# Fitting a nanobody to a lasso peptide chaperone

A tryptophan sits at the middle of this binding site, on a β-strand beside a helical surface. It belongs to the target, a PqqD family chaperone of lasso peptide biosynthesis from Streptomyces.

Target sequence: MRFALPPHVTNTETEHGAVLLNEKTGRYWQANDAGARVLRCLLDGGTAETAAAALRPGDPKAYERALRDVRAMIDGLRDAGLVIS

Starting nanobody: QVQLVETGGGLVQPGGSLRLSCTASGFTFSDYSMYWVRQAPGKGLEWLSGISSSGSRSSYARSVKGRFTISRDNAKNTLYLQMNSLQPDDTAVYFCVKSKRISPGLDAFDYWGQGTQVTVSS

Computed backbone of the complex, before any changes:
């Protein structure tokens, strides 16, 4: 599965996350530090699994929780119209 | 009913300073990250700064880092923006913004104040 930003959505990384803007609607979202790392991983061709592994290396229970959160974030991004896949 | 009311805008000379305030009501202020966004004449919205719910973390756009300082007083339900070294291109309407978590790691900007005008001119 490959993710991309829609044409009118910009992703601007900040010191502690990222800001997403839909230039057509003027609506804004903010990803925290972990969320910005997940988004960058996905836009670079990664998967939910690779993003979760990068967030919580070395603990199977932490990985499973991270994977659940990453999948929920992907759903949130799609529902908000912030990514296409 | 969520309300955000910005004050402290006005006319200032280049190099001057202003402190913006945003008084919040209708929600538990200390539970939410808060943001400042501005809109210059004829331009789109520009994100400036954000602060975590406790005030322990803050972040800034490159254009204002070192000149602007975001802070909050959770006992007074008030968000602040201290603006120093103001220049004419800082002229804009400044908005106070509340976020809401919509999924892990992702917040939407759900409520905006009416904004306060800042004009930097000699």
């Amino acid at each position: 599965m490959r993710f991309a930003l829609p044409p009118h959505v910009t992703n601007t990384e900040t010191e502690h996350g990222a800001v997403l803007l839909n230039e057509k609607t003027g609506r804004y979202w903010q990803a925290n530090d972990a969320g910005a790392r997940v988004l960058r991983c996905l836009l670079d061709g990664g998967t939910a699994e690779t993003a979760a592994a990068a967030l919580r290396p070395g603990d199977p229970k932490a990985y499973e929780r991270a994977l659940r959160d990453v999948r929920a974030m992907i759903d949130g991004l799609r529902d908000a119209g912030l990514v296409i896949s | 009913q969520v309300q955000l009311v910005e004050t402290g805008g006005g006319l200032v000379q280049p190099g001057g300073s202003l402190r913006l305030s945003c008084t919040a009501s209708g929600f538990t202020f200390s539970d939410y990250s808060m943001y400042w966004v501005r809109q210059a004449p004829g331009k789109g919205l520009e994100w400036l700064s954000g602060i975590s719910s406790s005030g322990s973390r803050s972040s800034y756009a490159r254009s204002v880092k070192g000149r602007f300082t975001i802070s909050r007083d959770n006992a007074k339900n008030t968000l602040y923006l201290q603006m120093n070294s103001l220049q004419p291109d800082d002229t804009a309407v400044y908005f106070c913004v509340k976020s809401k978590r919509i999924s892990p790691g992702l917040d939407a900007f759900d409520y905006w104040g009416q904004g306060t005008q800042v004009t930097v001119s000699s």

All structures and outcomes here are computed, and none is measured in the lab. Numbering runs sequentially along each chain, without an antibody scheme.

In the starting model, the binder's CDR3 loop forms backbone hydrogen bonds with target Tyr28, Gln30 and Asn32 and rests against the tryptophan, Trp29. CDR2 and the framework meet the target around Thr14 and His16. Each mutant is made from the best design so far, called the reference, and compared with it. Edits carry forward only when a mutant becomes the reference.

## CDR3 along the target strand

What happens when CDR3 takes P104L, G105R and A108G?

The predicted loss is large. In the reference, binder Pro104 lies against target Asp69 and Ala72, Gly105 bonds to target Asn32, and Ala108 touches target Trp29. The mutant cannot be placed reliably, so its contacts offer no explanation.

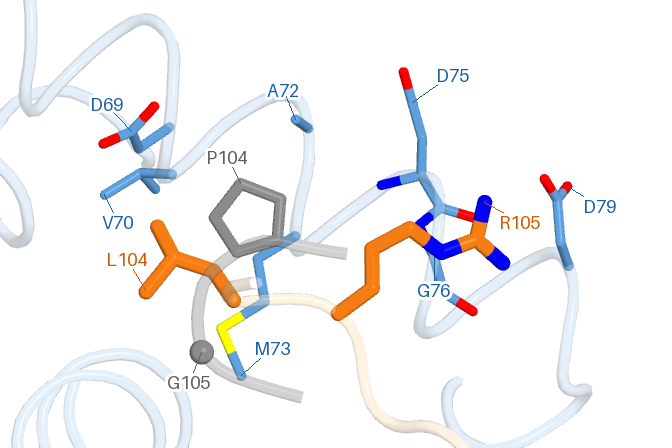
G105R and P104L are overlaid on the reference pose near target Asp69, Ala72 and Met73, with old side chains gray, new ones orange and target residues blue. These views use one predicted model apiece and draw its polar contacts as dashes; only those that persist from model to model count as bonds in the text.

How does R57K in CDR2 fare with S103N in CDR3?

This mutant is a poorer predicted binder. Binder position 57 has no steady contact either way. Ser103 only grazes a target helix, while Asn103 bonds to its backbone at Ala72 and touches Met73. Losses elsewhere, including the hydrogen bond from binder Tyr35 to target Gln30, may outweigh this.

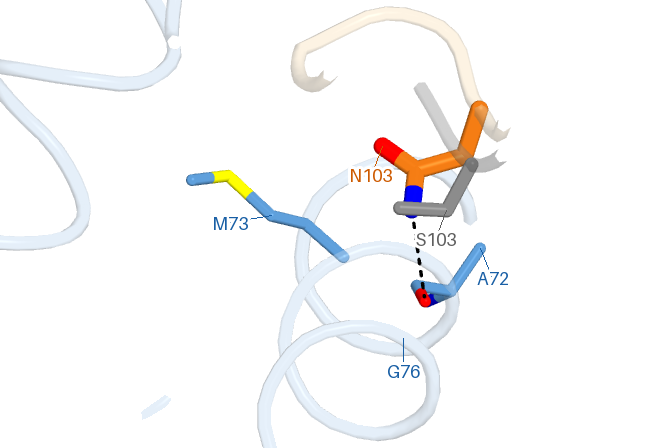
S103N is shown beside target Ala72, Met73 and Gly76.

What comes of R57Q, S103L and F109M?

They are predicted to destabilize the complex greatly. Binder Phe109 normally lies against target Tyr28 and Gln30, while the other two positions contact little. With no dependable pose for the mutant, the cause stays open.

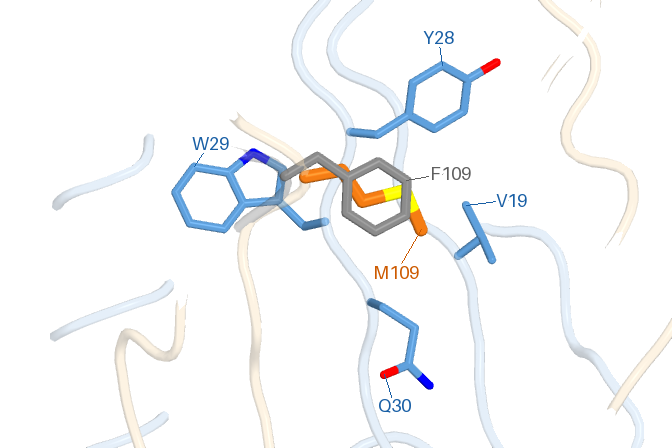
F109M appears with target Val19, Tyr28, Trp29 and Gln30.

How does CDR3 respond to I102W, D107Q and F109E?

The result is a much poorer predicted binder, with an uncertain pose. In the reference, binder Ile102 skims the surface, while Asp107 and Phe109 pair with the target strand. Putting a charge where a ring lay against target Tyr28 could be costly, but that edit is not isolated.

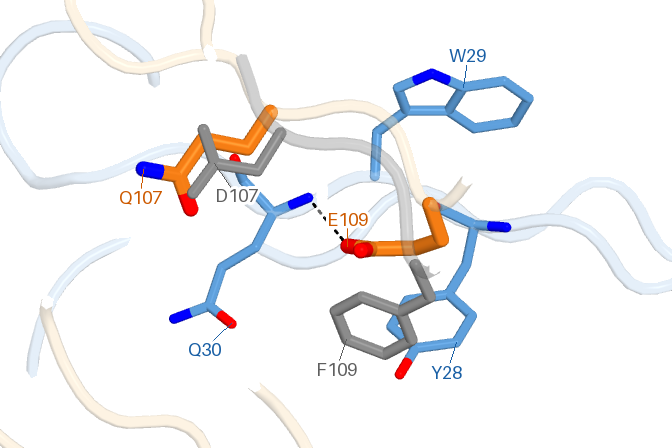
F109E and D107Q are drawn along target Tyr28, Trp29 and Gln30.

What does F109L do alone?

It brings a predicted gain and becomes the reference. Binder Leu109 keeps the backbone bond and packing with target Tyr28, and touches Trp29 in place of Gln30. Binder Trp47, in the framework, also gains a hydrogen bond and packing with Tyr28. The smaller hydrophobic side chain may let the framework settle against the strand.

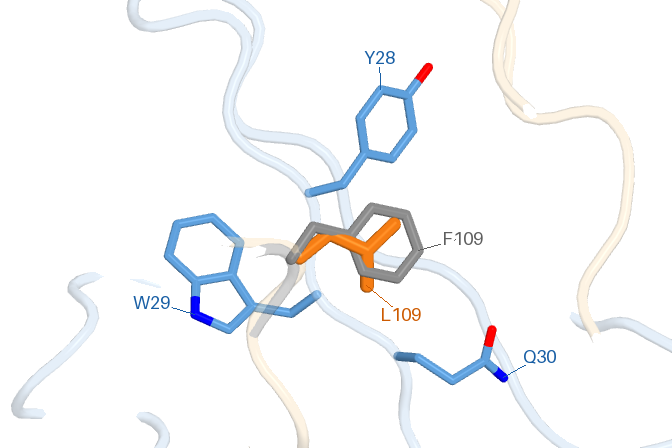
F109L is shown against target Tyr28, Trp29 and Gln30.

## CDR2 and the CDR3 tip

What follows from S58R and G105R?

The pair is predicted to be very harmful. Binder Arg58 gains a backbone bond to target His16, and Arg105 reaches target Ala34, Gly35 and Met73 while forming a salt bridge with Asp69. Added contacts do not explain a loss, although burying arginine among nonpolar groups may cost more than the bridge repays.

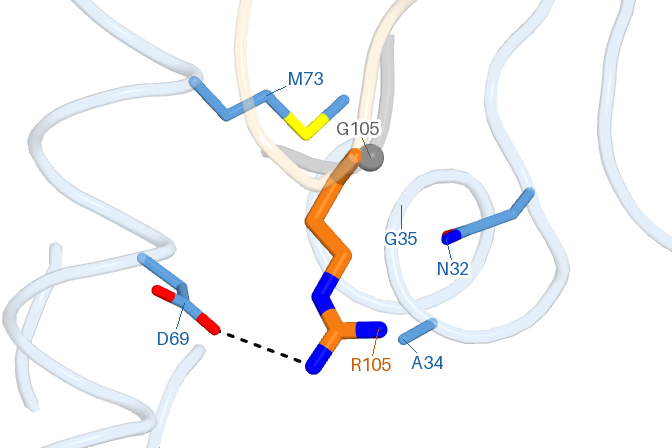
G105R appears among target Asn32, Ala34, Gly35, Asp69 and Met73.

Does S59N in CDR2 matter?

It is predicted to be harmless, with no clear gain, and the reference stays. Binder Ser59 already bonds to the backbone of target His16. The longer asparagine adds packing and a hydrogen bond to target Thr14, perhaps merely replacing bonds to water.

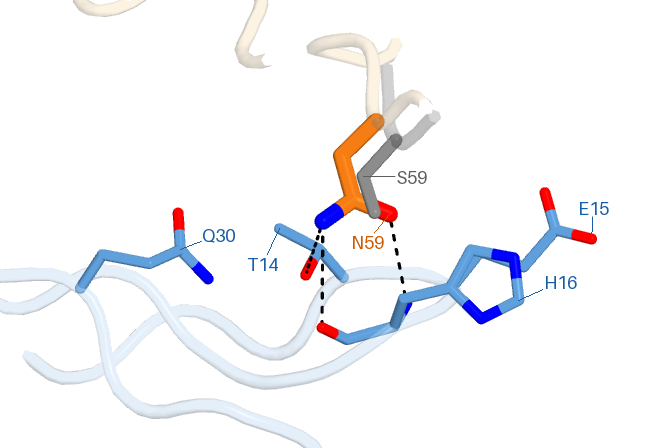
S59N is shown near target Thr14, Glu15 and His16.

What happens with P104D and G105Y at the loop tip?

There is a large predicted loss. Binder Tyr105 reaches between the target helices to Val38, Leu55, Val70 and Met73, where glycine offers no side chain. However, Asp104 puts a negative charge near target Asp69, where proline used to rest. Repulsion could mask any benefit from the tyrosine.

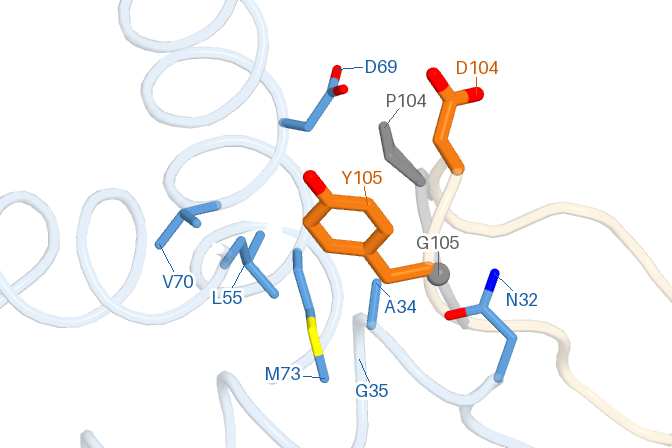
G105Y and P104D are drawn with target Asn32, Leu55, Asp69, Val70 and Met73.

What about P104S by itself?

It makes a far poorer predicted binder. Serine still touches target Asp69 but leaves Ala72, and binder Arg57 loses a salt bridge to target Asp33. Since serine adds neither charge nor bulk, proline's ring probably matters in itself, both as a packing surface and as a restraint on the loop.

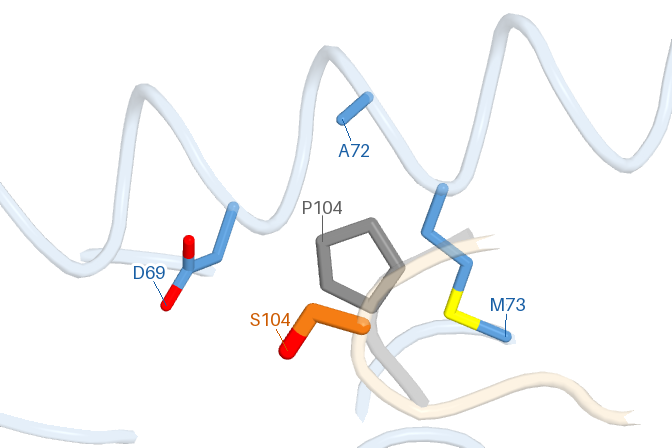
P104S is shown beside target Asp69, Ala72 and Met73.

How do S103P and L109Y fare?

They are predicted to destabilize the complex severely, and no reliable pose emerges. Proline could distort the loop where binder Ser103 skims the helix, or tyrosine could crowd the place Leu109 occupies against target Tyr28 and Trp29.

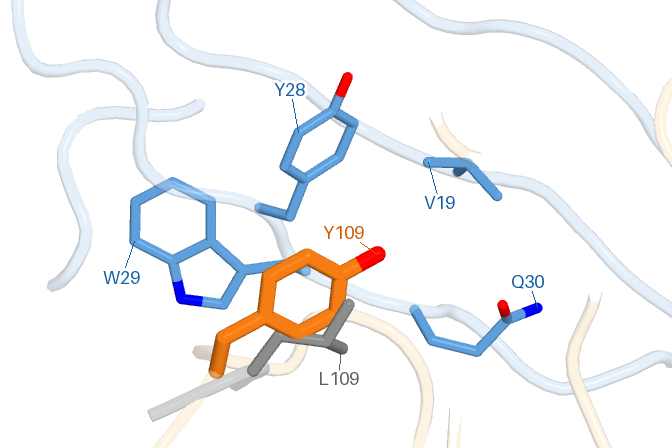
L109Y is overlaid on the reference pose near target Val19, Tyr28, Trp29 and Gln30.

What is the effect of P104E, L106D and L109D?

The predicted loss is large, and the pose is unresolved. All three edits replace nonpolar packing groups with acids. Binder position 104 faces target Asp69, while both leucines touch target Trp29, so repulsion and buried charge are plausible causes.

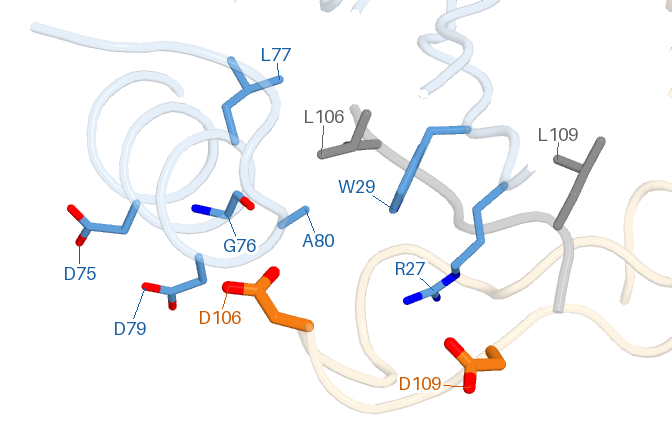
L106D and L109D are overlaid on the reference pose near target Arg27, Trp29 and Leu77.

How does S58T combine with P104L?

This is a much poorer predicted binder. Binder position 58 stays at the fringe near target His16. Leu104 keeps target Asp69 but loses Ala72, as serine does, suggesting that hydrophobicity cannot stand in for proline's shape.

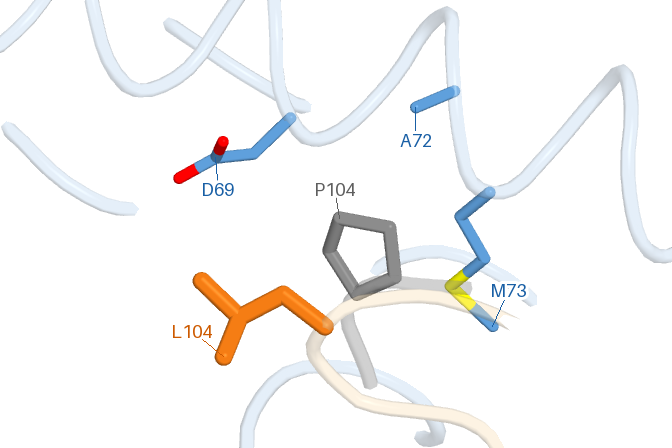
P104L appears with target Asp69, Ala72 and Met73.

## Polar contacts around target His16 and Gln30

What happens when S59N comes with D107Y?

The pair is predicted to stabilize the complex, and both edits enter the reference. Binder Asn59 bonds to target Thr14 and the backbone of Glu15 and His16. Tyr107 keeps its backbone pairing with target Gln30 and adds packing against Asn32, while binder Tyr35 regains its bond to Gln30. Because S59N alone changes little, the gain seems to need D107Y, alone or in partnership.

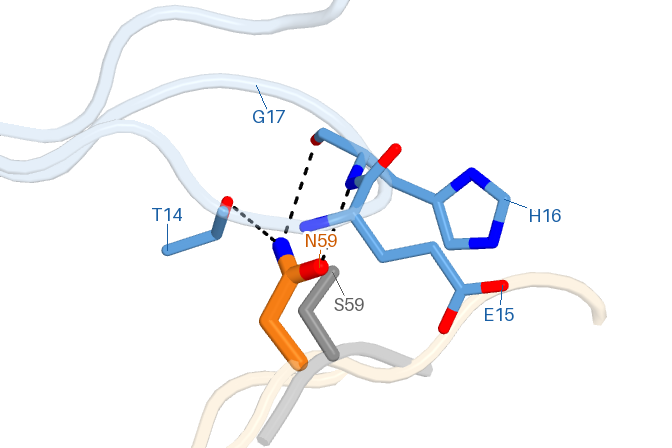
S59N is drawn with target Thr14, Glu15, His16 and Gly17.

What does S58Y do next door?

It is predicted to be harmful. Tyrosine, like serine, only brushes target His16, but binder Asn59 loses its bond and packing with that residue. The extra bulk may shift CDR2 without adding a useful contact of its own.

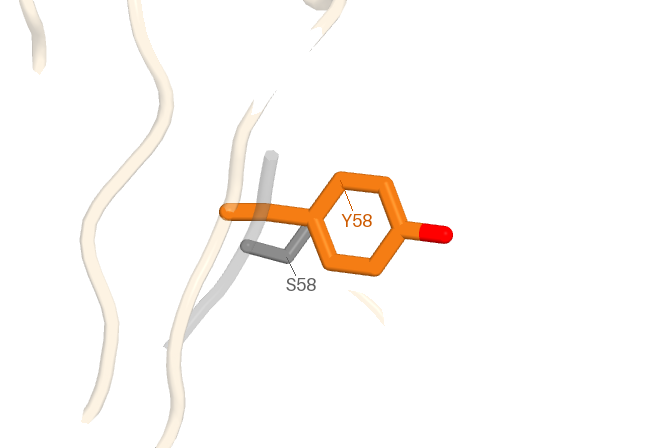
S58Y is shown with no target residue near enough to draw.

How do N59S, P104A and L109F fare together?

They give a predicted loss. Binder Ser59 lacks asparagine's hydrogen bonds, Ala104 misses target Ala72, and Phe109 trades target Trp29 for Gln30. Earlier single edits cast suspicion on positions 104 and 109, though the shares cannot be separated here.

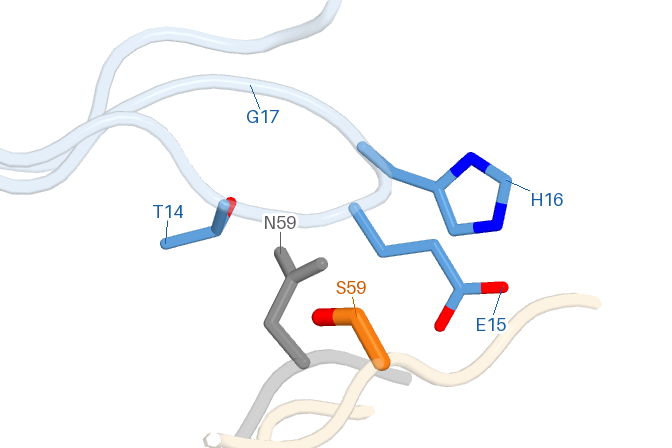
N59S appears beside target Thr14, Glu15, His16 and Gly17.

What results from R57M, N59S and P104L?

The set is predicted to be very harmful. Uncharged binder Met57 gives up the salt bridge to target Asp33 and contact with His16, and Ser59 hardly reaches target Thr14. Leu104 again loses target Ala72. Both loops probably contribute.

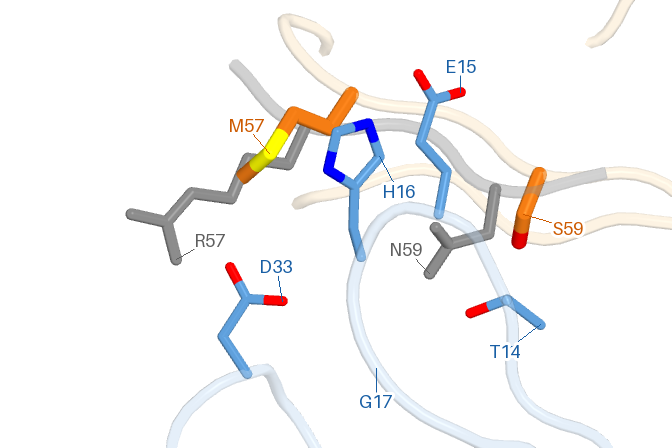
N59S and R57M are shown with target Thr14, His16 and Asp33.

What about Y35N in CDR1 with Y107I?

A large predicted loss follows. Binder Asn35 still bonds to target Gln30 but no longer lies against it, and Ile107 touches Gln30 in place of Asn32. Binder Arg57 also loses its salt bridge. With the hydrogen bonds to Gln30 intact, the shape of one or both rings may be what matters.

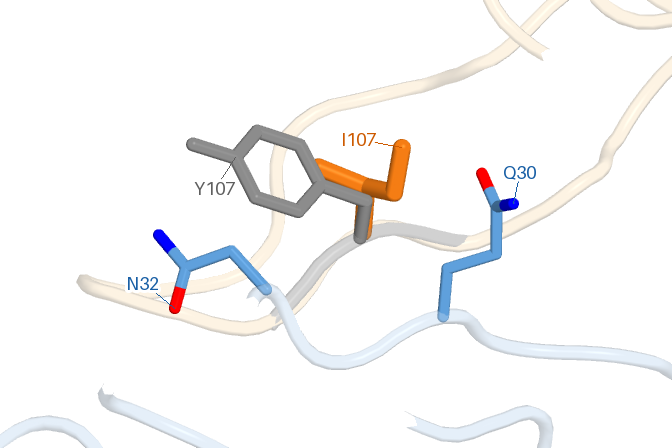
Y107I is drawn beside target Gln30 and Asn32.

## CDR3 and the target helices

What happens with S33P in CDR1, G105Y and L106F?

This mutant is a better predicted binder and becomes the reference. Binder Tyr105 keeps the backbone bond to target Asn32 and fills a pocket lined by Ala34, Gly35, Val38, Leu55, Asp69, Val70 and Met73. Phe106 covers much the same hydrophobic patch as leucine, including target Trp29, Leu77 and Leu82. Binder Pro33 makes no lasting contact.

Filling the pocket is a plausible source of the gain, though no edit is isolated. The same tyrosine appears in the poorer P104D mutant, which suggests that the aspartate is the problem there.

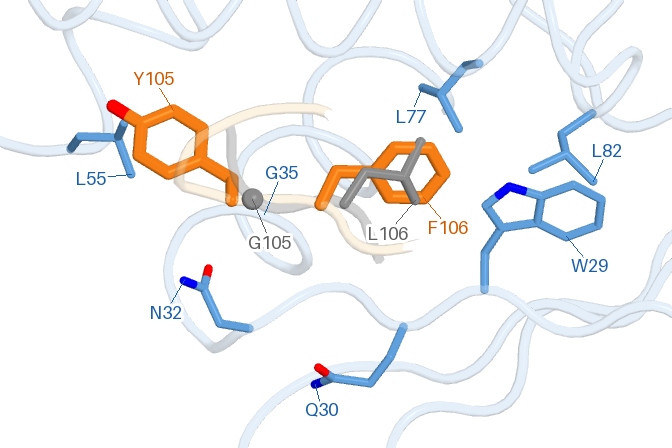
G105Y and L106F appear among target Trp29, Asn32, Gly35, Leu55, Leu77 and Leu82.

How do S58Y, Y105W and F106L compare?

They are predicted to destabilize the complex. Binder Trp105 reaches the same pocket residues as tyrosine, but Leu106 loses target Trp29, Met73 and Leu82. Binder Tyr58 remains peripheral and already gives a predicted loss alone, so tryptophan cannot be singled out.

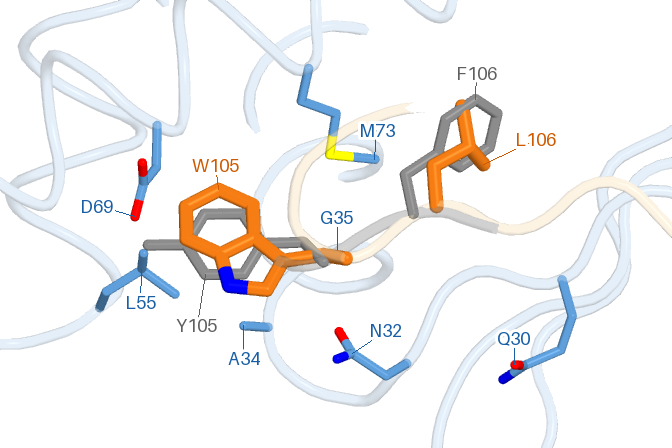
Y105W and F106L are shown with target Asn32, Ala34, Leu55, Asp69 and Met73.

## The whole interface

The best design carries S33P, S59N, G105Y, L106F, D107Y and F109L. It is a far better predicted binder than the starting nanobody, and its interface is modelled with confidence.

Its sequence: QVQLVETGGGLVQPGGSLRLSCTASGFTFSDYPMYWVRQAPGKGLEWLSGISSSGSRSNYARSVKGRFTISRDNAKNTLYLQMNSLQPDDTAVYFCVKSKRISPYFYALDYWGQGTQVTVSS

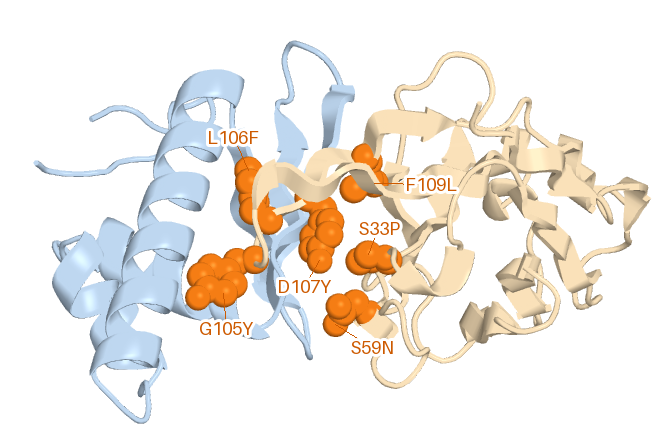
The final complex has the target in pale blue and the binder in pale orange, with side chains that differ from the start as orange spheres.

The predictions favor a CDR3 whose backbone at positions 105, 107 and 109 pairs with target Asn32, Gln30 and Tyr28. Single edits support proline at 104 and leucine over phenylalanine at 109. Combined edits support tyrosine at 105 in the helical pocket, a large hydrophobic residue at 106 against target Trp29, and tyrosine at 107.

Around this core, the models favor binder Tyr35 against target Gln30, binder Arg57 opposite target Asp33, and a small serine at binder position 58. Binder Asn59 suits the polar stretch from target Thr14 to His16, though it brings no predicted gain alone. The predictions argue against replacing Pro104, adding bulk at 58, or putting charged side chains at binder positions 104, 105, 106 and 109.